Side-chain edits in a minibinder against a 2-oxoacid dehydrogenase acyltransferase

The target was the catalytic domain of a 2-oxoacid dehydrogenase acyltransferase from Acetobacteraceae.

Target sequence: MTDDFTTQPWPKLRDVVLDMLSLARPLTCHGAMEADLTEALALIRARRRQDRQPVSLHAFLLHALAHAAAECPEVLTFRHGSRLVTFRDADVATVVDRRQPDGTRLPMGLTIRAAQTKTVMQIHDELRAAIRGDLTSTAEVKRRRMLGRLPKFLRKLILRRIARDPHLLRRVQGTIGLTSLQRPGLDFPFIAFPPNVFTITVAVGGITRRPCPEGGPPRHVVLLGGAMDHAVLDGAALARFSVALQRRIASAEGLR

Starting binder sequence: MFDNFFLSYWYYYMSDFLDELSEERTGYSIEDFEKFASKKKDDGFDFLFSSDPALYYLEMKEN

Predicted starting complex, target first:
């Protein structure tokens, strides 16, 4: 190499990523914590083995998130101009990987509405239906198709409006975000923080196996990350929400 | 088709990294795991991979 640097054209596909990331809230702060999954995993395994009723860990975590949010309404509070809007329901926006007929995988957004009013099994069934079902007739899929037919600048304008108007955001996406970073073999402390358009989005990271200090069976610990709008959510509210979420996960509430 | 849900688009971008990390740690690609899951449809293993791939891997190793 004759120069002390190289150049290449900007990959135009990256412009799409930047357009979406630019919609994230500008005052985002990040935090991470651990939660004990030992009891929840034991109950999930027991249900599968004894009752032949598979239960999704993702559904359990979504349930715990929704209930923690319901008892800490600040995480469902959004700025709208000169006002604050607090939504009653934890409409949990999440992502499912759906296999296409051609064998490729397609991540799709899915919102579990009023999730704090649903059992873990009801949430599980909604996730299962989304992964297996035909979504082409839902209002959400139809809305996506219409947006895809618009000129790029108009689509960006609409998406910015959806991201910045909490009533539109709730209708189209939800009121709180949950995403899982799970893959086979991610059994170490791992977390990444998503861009955030909600007051808070929680990411589920690596699940590690740890020795129990008292010599009992190993503990299973999950790393949870939060991306949050610090303009709306203060430290005291975040702390209450975090403790509520951690407690509900550790107690395996909803699985008993 | 336009895929511009905020969270799902970031997740799509992260998938390459996560899939590569998984392959480096397990020795199997995501496609390999999909084949394994399709052969073991009893007890909901195929759904478990789609929903909870890390838990699927743990169950696969223990069985």
């Amino acid at each position: 190499m004759t120069d002390d640097f190289t150049t290449q054209p900007w990959p135009k596909l990256r412009d799409v990523v930047l357009d979406m990331l630019s919609l994230a809230r500008p005052l985002t702060c990040h935090g991470a914590m651990e939660a004990d999954l030992t009891e929840a995993l034991a109950l999930i395994r027991a249900r599968r083995r004894q009752d032949r009723q598979p239960v999704s860990l993702h559904a359990f975590l979504l349930h715990a998130l929704a209930h923690a949010a319901a008892e800490c309404p600040e995480v469902l509070t959004f700025r709208h101009g000169s006002r604050l809007v607090t939504f009653r329901d934890a409409d949990v926006a999440t992502v499912v990987d759906r296999r296409q007929p051609d064998g490729t995988r397609l991540p799709m957004g899915l919102t579990i509405r009023a999730a704090q009013t649903k059992t873990v099994m009801q949430i599980h069934d909604e996730l299962r239906a989304a992964i297996r079902g035909d979504l082409t007739s839902t209002a959400e899929v139809k809305r996506r198709r219409m947006l895809g037919r618009l000129p790029k600048f108009l689509r960006k304008l609409i998406l910015r409006r959806i991201a910045r108007d909490p009533h539109l955001l709730r209708r189209v996406q939800g009121t709180i975000g949950l995403t899982s970073l799970q893959r086979p073999g991610l059994d170490f402390p791992f977390i990444a923080f998503p861009p955030n358009v909600f007051t808070i989005t929680v990411a589920v990271g690596g699940i590690t196996r740890r020795p129990c200090p008292e010599g009992g069976p190993p503990r299973h610990v999950v790393l949870l990350g939060g991306a949050m709008d610090h303009a709306v959510l203060d430290g005291a509210a975040l702390a209450r929400f975090s403790v509520a979420l951690q407690r509900r996960i550790a107690s395996a509430e909803g699985l008993r | 088709m336009f895929d511009n849900f905020f969270l799902s688009y970031w997740y799509y971008y992260m998938s390459d990294f996560l899939d590569e990390l998984s392959e480096e740690r397990t020795g199997y690609s995501i496609e390999d795991f999909e084949k394994f899951a399709s052969k073991k449809k009893d007890d909901g293993f195929d759904f478990l991979f789609s929903s909870d791939p890390a838990l699927y891997y743990l169950e696969m190793k223990e069985n």

All structures and changes in binding described here were predicted, and none was measured.

In the first step, M14D+S50M presumably made the binder far inferior to the starting design and was discarded. Binder M14, in helix 1, had grazed target A192, and binder S50, in helix 3, had rested on target I131. The variant could not be placed reliably. A charge beside a nonpolar surface may have been costly, but neither edit was tried alone.

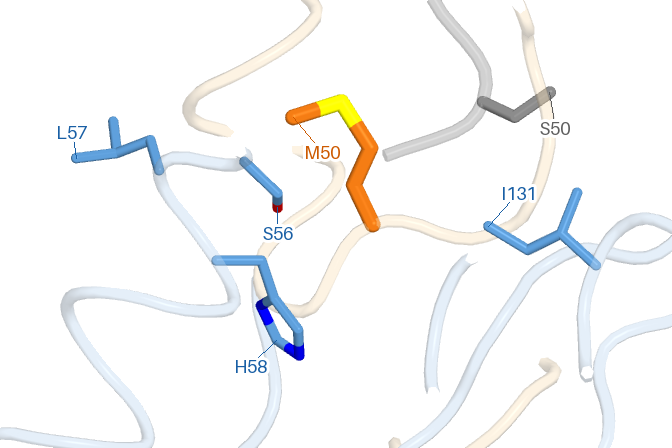
S50M laid onto the earlier pose, with the old side chain in gray, the new in orange, and target S56, L57, H58 and I131 in blue. Dashes in these pictures mark polar contacts in a single prediction; the description keeps to bonds found in a majority of the models.

The predicted outcome of G44I was a gain in binding, and this variant became the working design. The loop glycine had only brushed target P54, whereas isoleucine packed against both P54 and R48. The added nonpolar contact apparently outweighed the loss of hydrogen bonds from binder S51 and D52 to target S56.

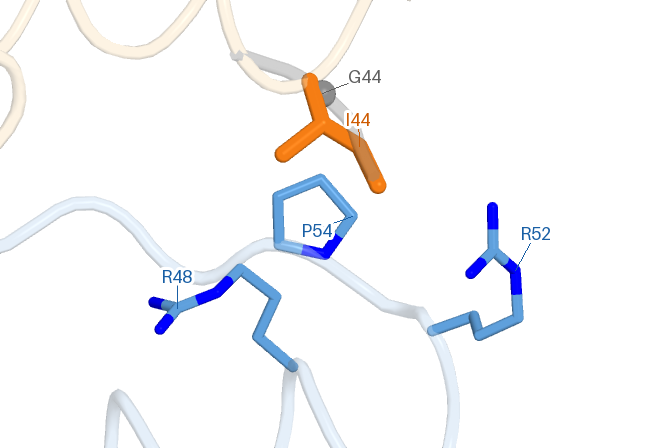
G44I with target R48, R52 and P54.

The binder carrying W10F underperformed the working design in predicted binding and was set aside. In helix 1, phenylalanine kept the tryptophan's contacts with target L181 and A192 through P195 and added T179, so the contacts did not explain the decline.

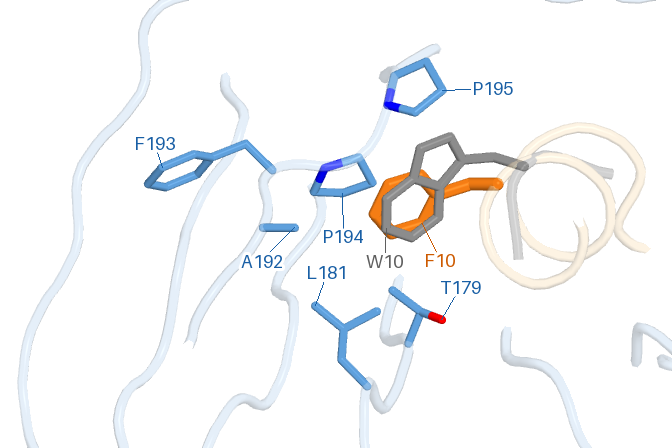
W10F with target T179, L181 and A192 through P195.

S22K+F33G+L55I+E59D severely compromised predicted affinity and was dropped. Binder S22 and F33 had both met target P184, the serine hydrogen bonding to its backbone. In helix 3, binder L55 had made only glancing contacts, while E59 had formed salt bridges with target R45 and R48. No credible complex emerged, perhaps because removing a ring and shortening an acid disturbed separate patches at once.

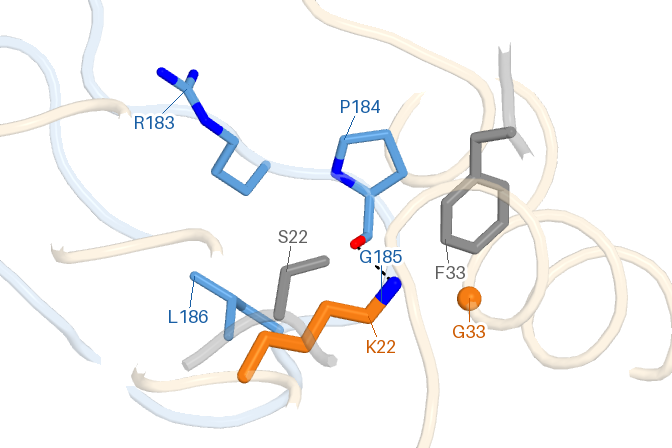
S22K+F33G with target R183, P184, G185 and L186.

For S8K+D52V, computed affinity fell sharply, and the working design stood. Binder S8, in helix 1, had lain against target V95, and binder D52, in helix 3, had hydrogen bonded to the backbone of target L57 and H58. Valine's side chain cannot make such bonds and lysine needs more room, but without a dependable structure either cause remained conjecture.

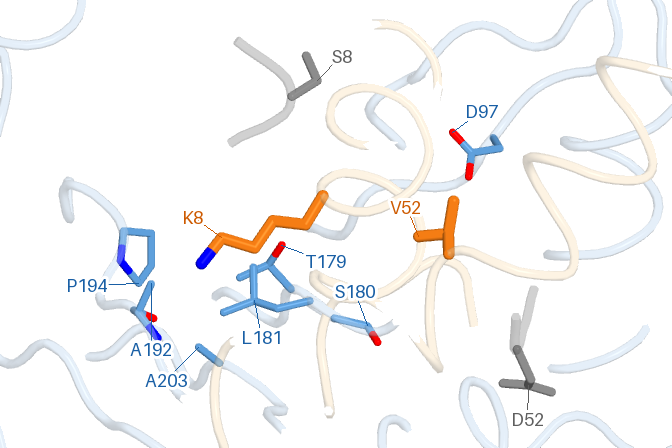
S8K+D52V laid onto the earlier pose, with target residues including D97, T179, L181 and P194.

L48D came out about level with the working design in the prediction and was not adopted. The loop leucine had no stable partner, and aspartate only skimmed target R48, suggesting that the position contributed little in this arrangement of the loop.

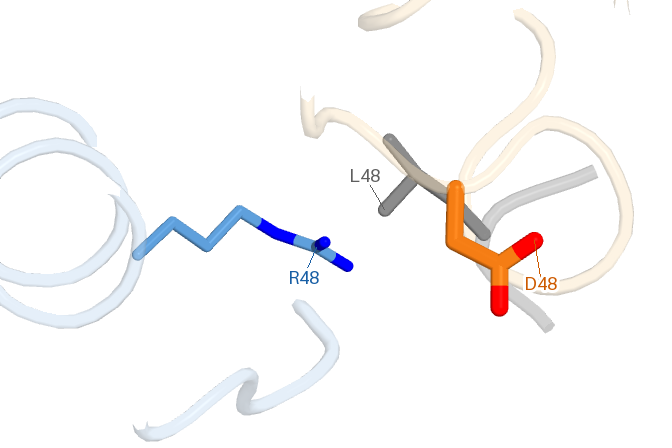
L48D with target R48.

W10F+F47P+L48D+P53L presumably made the binder superior to the working design, and all four edits were carried forward. Binder F47 had occupied a site formed by target S56, H124, R128 and I131. Proline vacated it, binder F49 now filled it, and D48 packed against target I131 and formed a salt bridge with R132. Binder L53 retained contact with target P184 but not Q182 or R183, while F10 stayed on target F193 through P195. Since W10F alone had hurt and L48D alone had been neutral, the rearranged loop plausibly mattered, although no single edit could be credited.

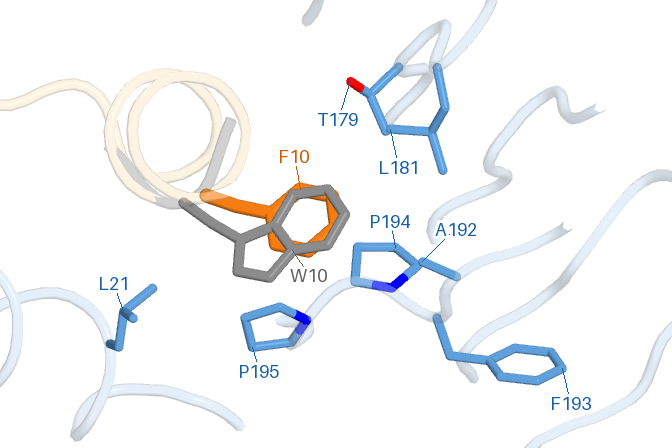
W10F with target L21, T179, L181 and A192 through P195.

The computed outcome of F45Y+D46E+F49I+E59L was a loss of binding, so the set was rejected. Binder Y45 and E46 preserved the loop's contacts with target R48 and R128, respectively. Binder I49, however, reached only target H58 and I131, leaving most of the phenylalanine's site, and L59 gave up salt bridges to target R45, R48 and R49. Either loss could have been responsible.

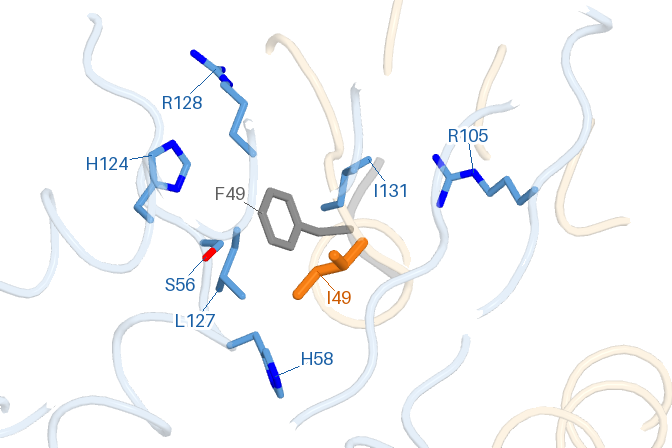
F49I with target S56, H58, H124, L127, R128 and I131.

The binder carrying P47E roughly matched the working design in modelled binding, and proline was retained. It had scarcely reached target R105, and glutamate found no lasting partner, so this loop position seemed to have become peripheral.

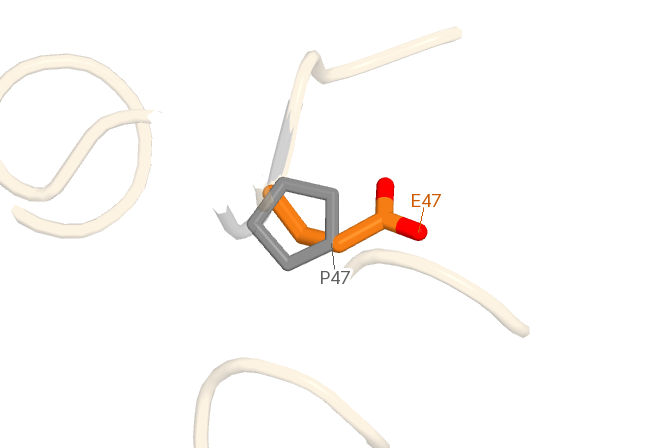
P47E, with no target residue near enough to be drawn.

F2Y+L18Y+K41M+E62Y greatly reduced predicted affinity and was discarded. Binder F2 had touched target V17, L18 had nestled among target L181, R183 and F190, and the K41 backbone had bonded to target R52. Binder E62 had paired with target R45 and R209. Crowding at position 18 or the lost charge at 62 might explain the result, but the variant's placement was too uncertain to tell.

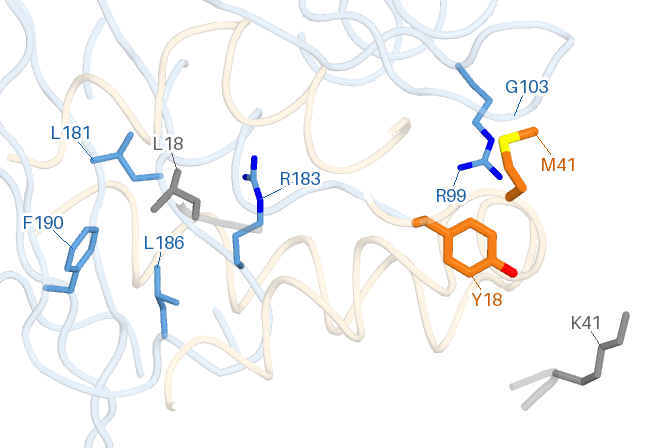
L18Y+K41M laid onto the earlier pose, with target residues including L181, R183, L186 and F190.

For L7W+F10Y+Y11N+F49H, expected affinity fell, leaving the working design unchanged. In helix 1, binder W7 traded target G177 for V95, Y10 kept only target P194 and P195, and N11 lost the tyrosine's hydrogen bonds to target D97 and R183. Binder H49 touched only target H58. The decline probably reflected thinner contacts in both helix and loop.

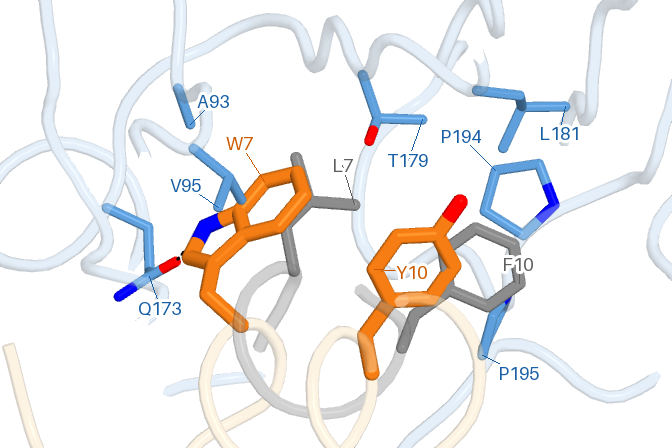
L7W+F10Y with target A93, V95, T179, L181, P194 and P195.

L18W was predicted to come out far behind the working design and was not kept. Tryptophan still met target L181 and F190 but exchanged R183 for L186, while binder N4 and F5 lost their contacts with target R144. The bulkier ring may have shifted helix 1, with effects reaching the binder's N terminus.

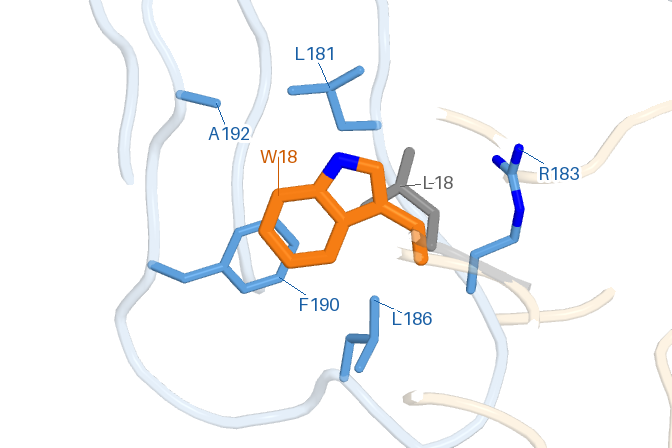
L18W with target L181, R183, L186, F190 and A192.

I44G+S50L presumably made the binder superior, and this variant became the working design. Restoring glycine surrendered the loop's packing against target R52 and P54. At binder position 50, serine's hydrogen bonds to target D97 and R105 gave way to leucine packing against both residues and R183. Arginine offers a hydrocarbon stem as well as a charge, which may have suited leucine. Glycine might also have eased the remodelled loop, and the two effects were not separated.

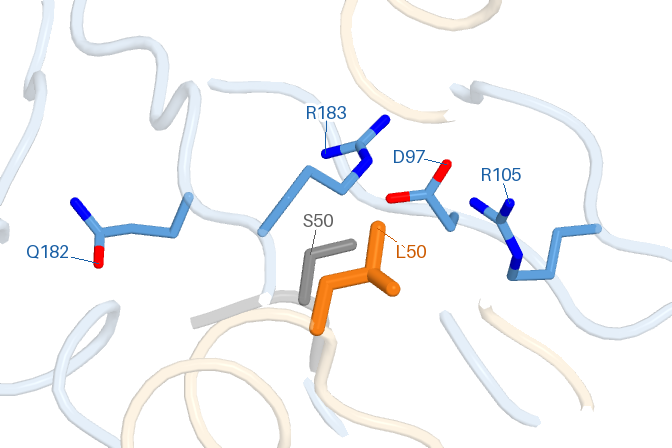
S50L with target D97, R105, Q182 and R183.

The predicted outcome of N4A+F10M+L58R+K61W was a large loss of binding, and the edits were dropped. Binder N4 had contacted target L147 and Q173, and F10 had covered target F193 through P195. In helix 3, binder L58 had leaned on target I207 and K61 had paired with target D187. No trustworthy complex resulted, possibly because an aromatic contact and a salt bridge were removed while a charge arrived beside a nonpolar residue.

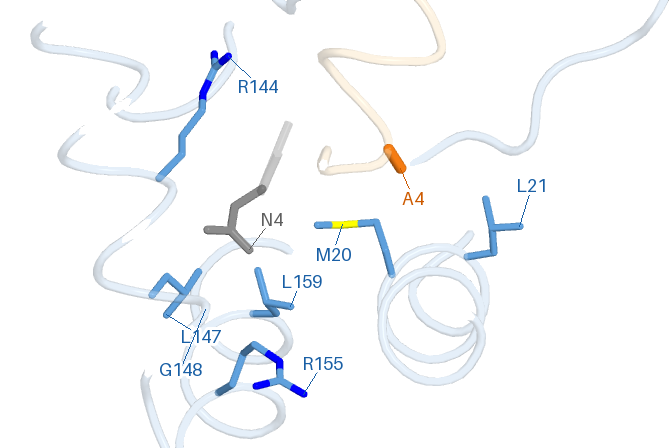
N4A laid onto the earlier pose, with target residues including R144, L147, G148 and R155.

The binder carrying S22M+K61N underperformed the working design in computed binding and was set aside. Methionine lay against target R183 and P184 but lacked serine's hydrogen bond to the P184 backbone. Asparagine lost the salt bridge to target D187 and merely grazed R209. The new packing apparently did not repay the lost polar interactions.

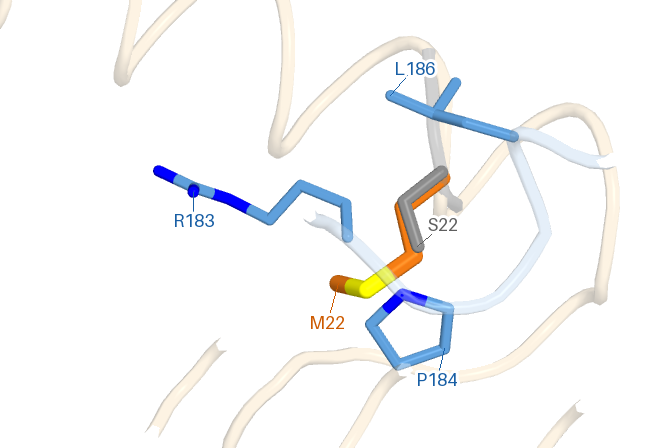
S22M with target R183, P184 and L186.

D48W severely compromised predicted affinity and was rejected. The loop aspartate had formed salt bridges with target R99 and R132 while touching I131, and the variant had no convincing bound arrangement. Leucine and aspartate had been interchangeable here earlier, so a need for negative charge or modest size may have arisen with the rearranged loop.

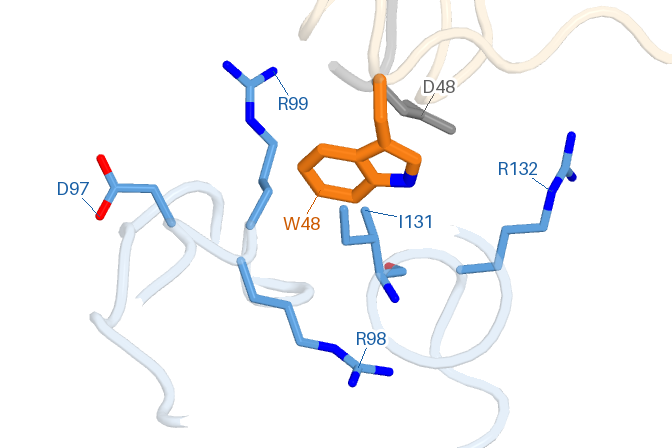
D48W with target D97, R98, R99, I131 and R132.

The best design overall was the one produced by I44G+S50L. It differed from the start by W10F+F47P+L48D+S50L+P53L and was predicted to bind far better, with a confidently modelled interface.

Final binder sequence: MFDNFFLSYFYYYMSDFLDELSEERTGYSIEDFEKFASKKKDDGFDPDFLSDLALYYLEMKEN

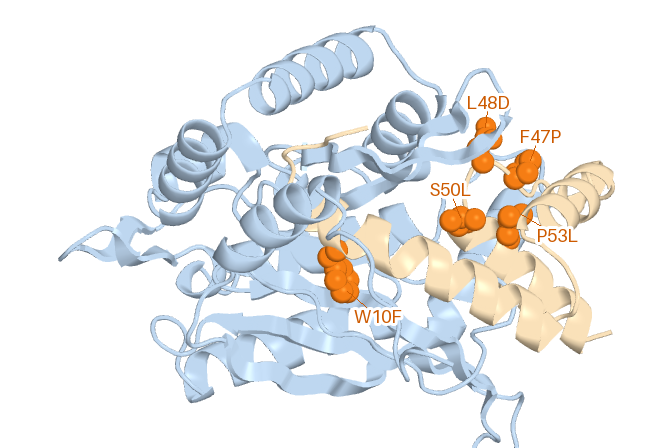
The final complex, with the target in pale blue, the binder in pale orange and side chains that differ from the start as orange spheres.

The predictions favored a binder with a largely aromatic and aliphatic face on helix 1: F6 near target M20, F10 on target F193 through P195, Y11 hydrogen bonding to target D97 and R183, and leucine rather than a large ring at position 18. A small hydrogen-bond donor at binder position 22 appeared to suit the backbone of target P184. Further along, they favored a loop phenylalanine in the site around target H124 and I131, flanked by binder D48 toward target R99 and R132 and by L50 against target R105 and R183. Helix 3 supplied complementary charges, with E59 and E62 facing the arginines around target R45 and K61 facing target D187. The clearest changes to avoid were tryptophan at binder positions 18 and 48, each tried alone. Combined edits also argued, less directly, against replacing Y11 or F49 with smaller residues or removing the salt bridges of helix 3.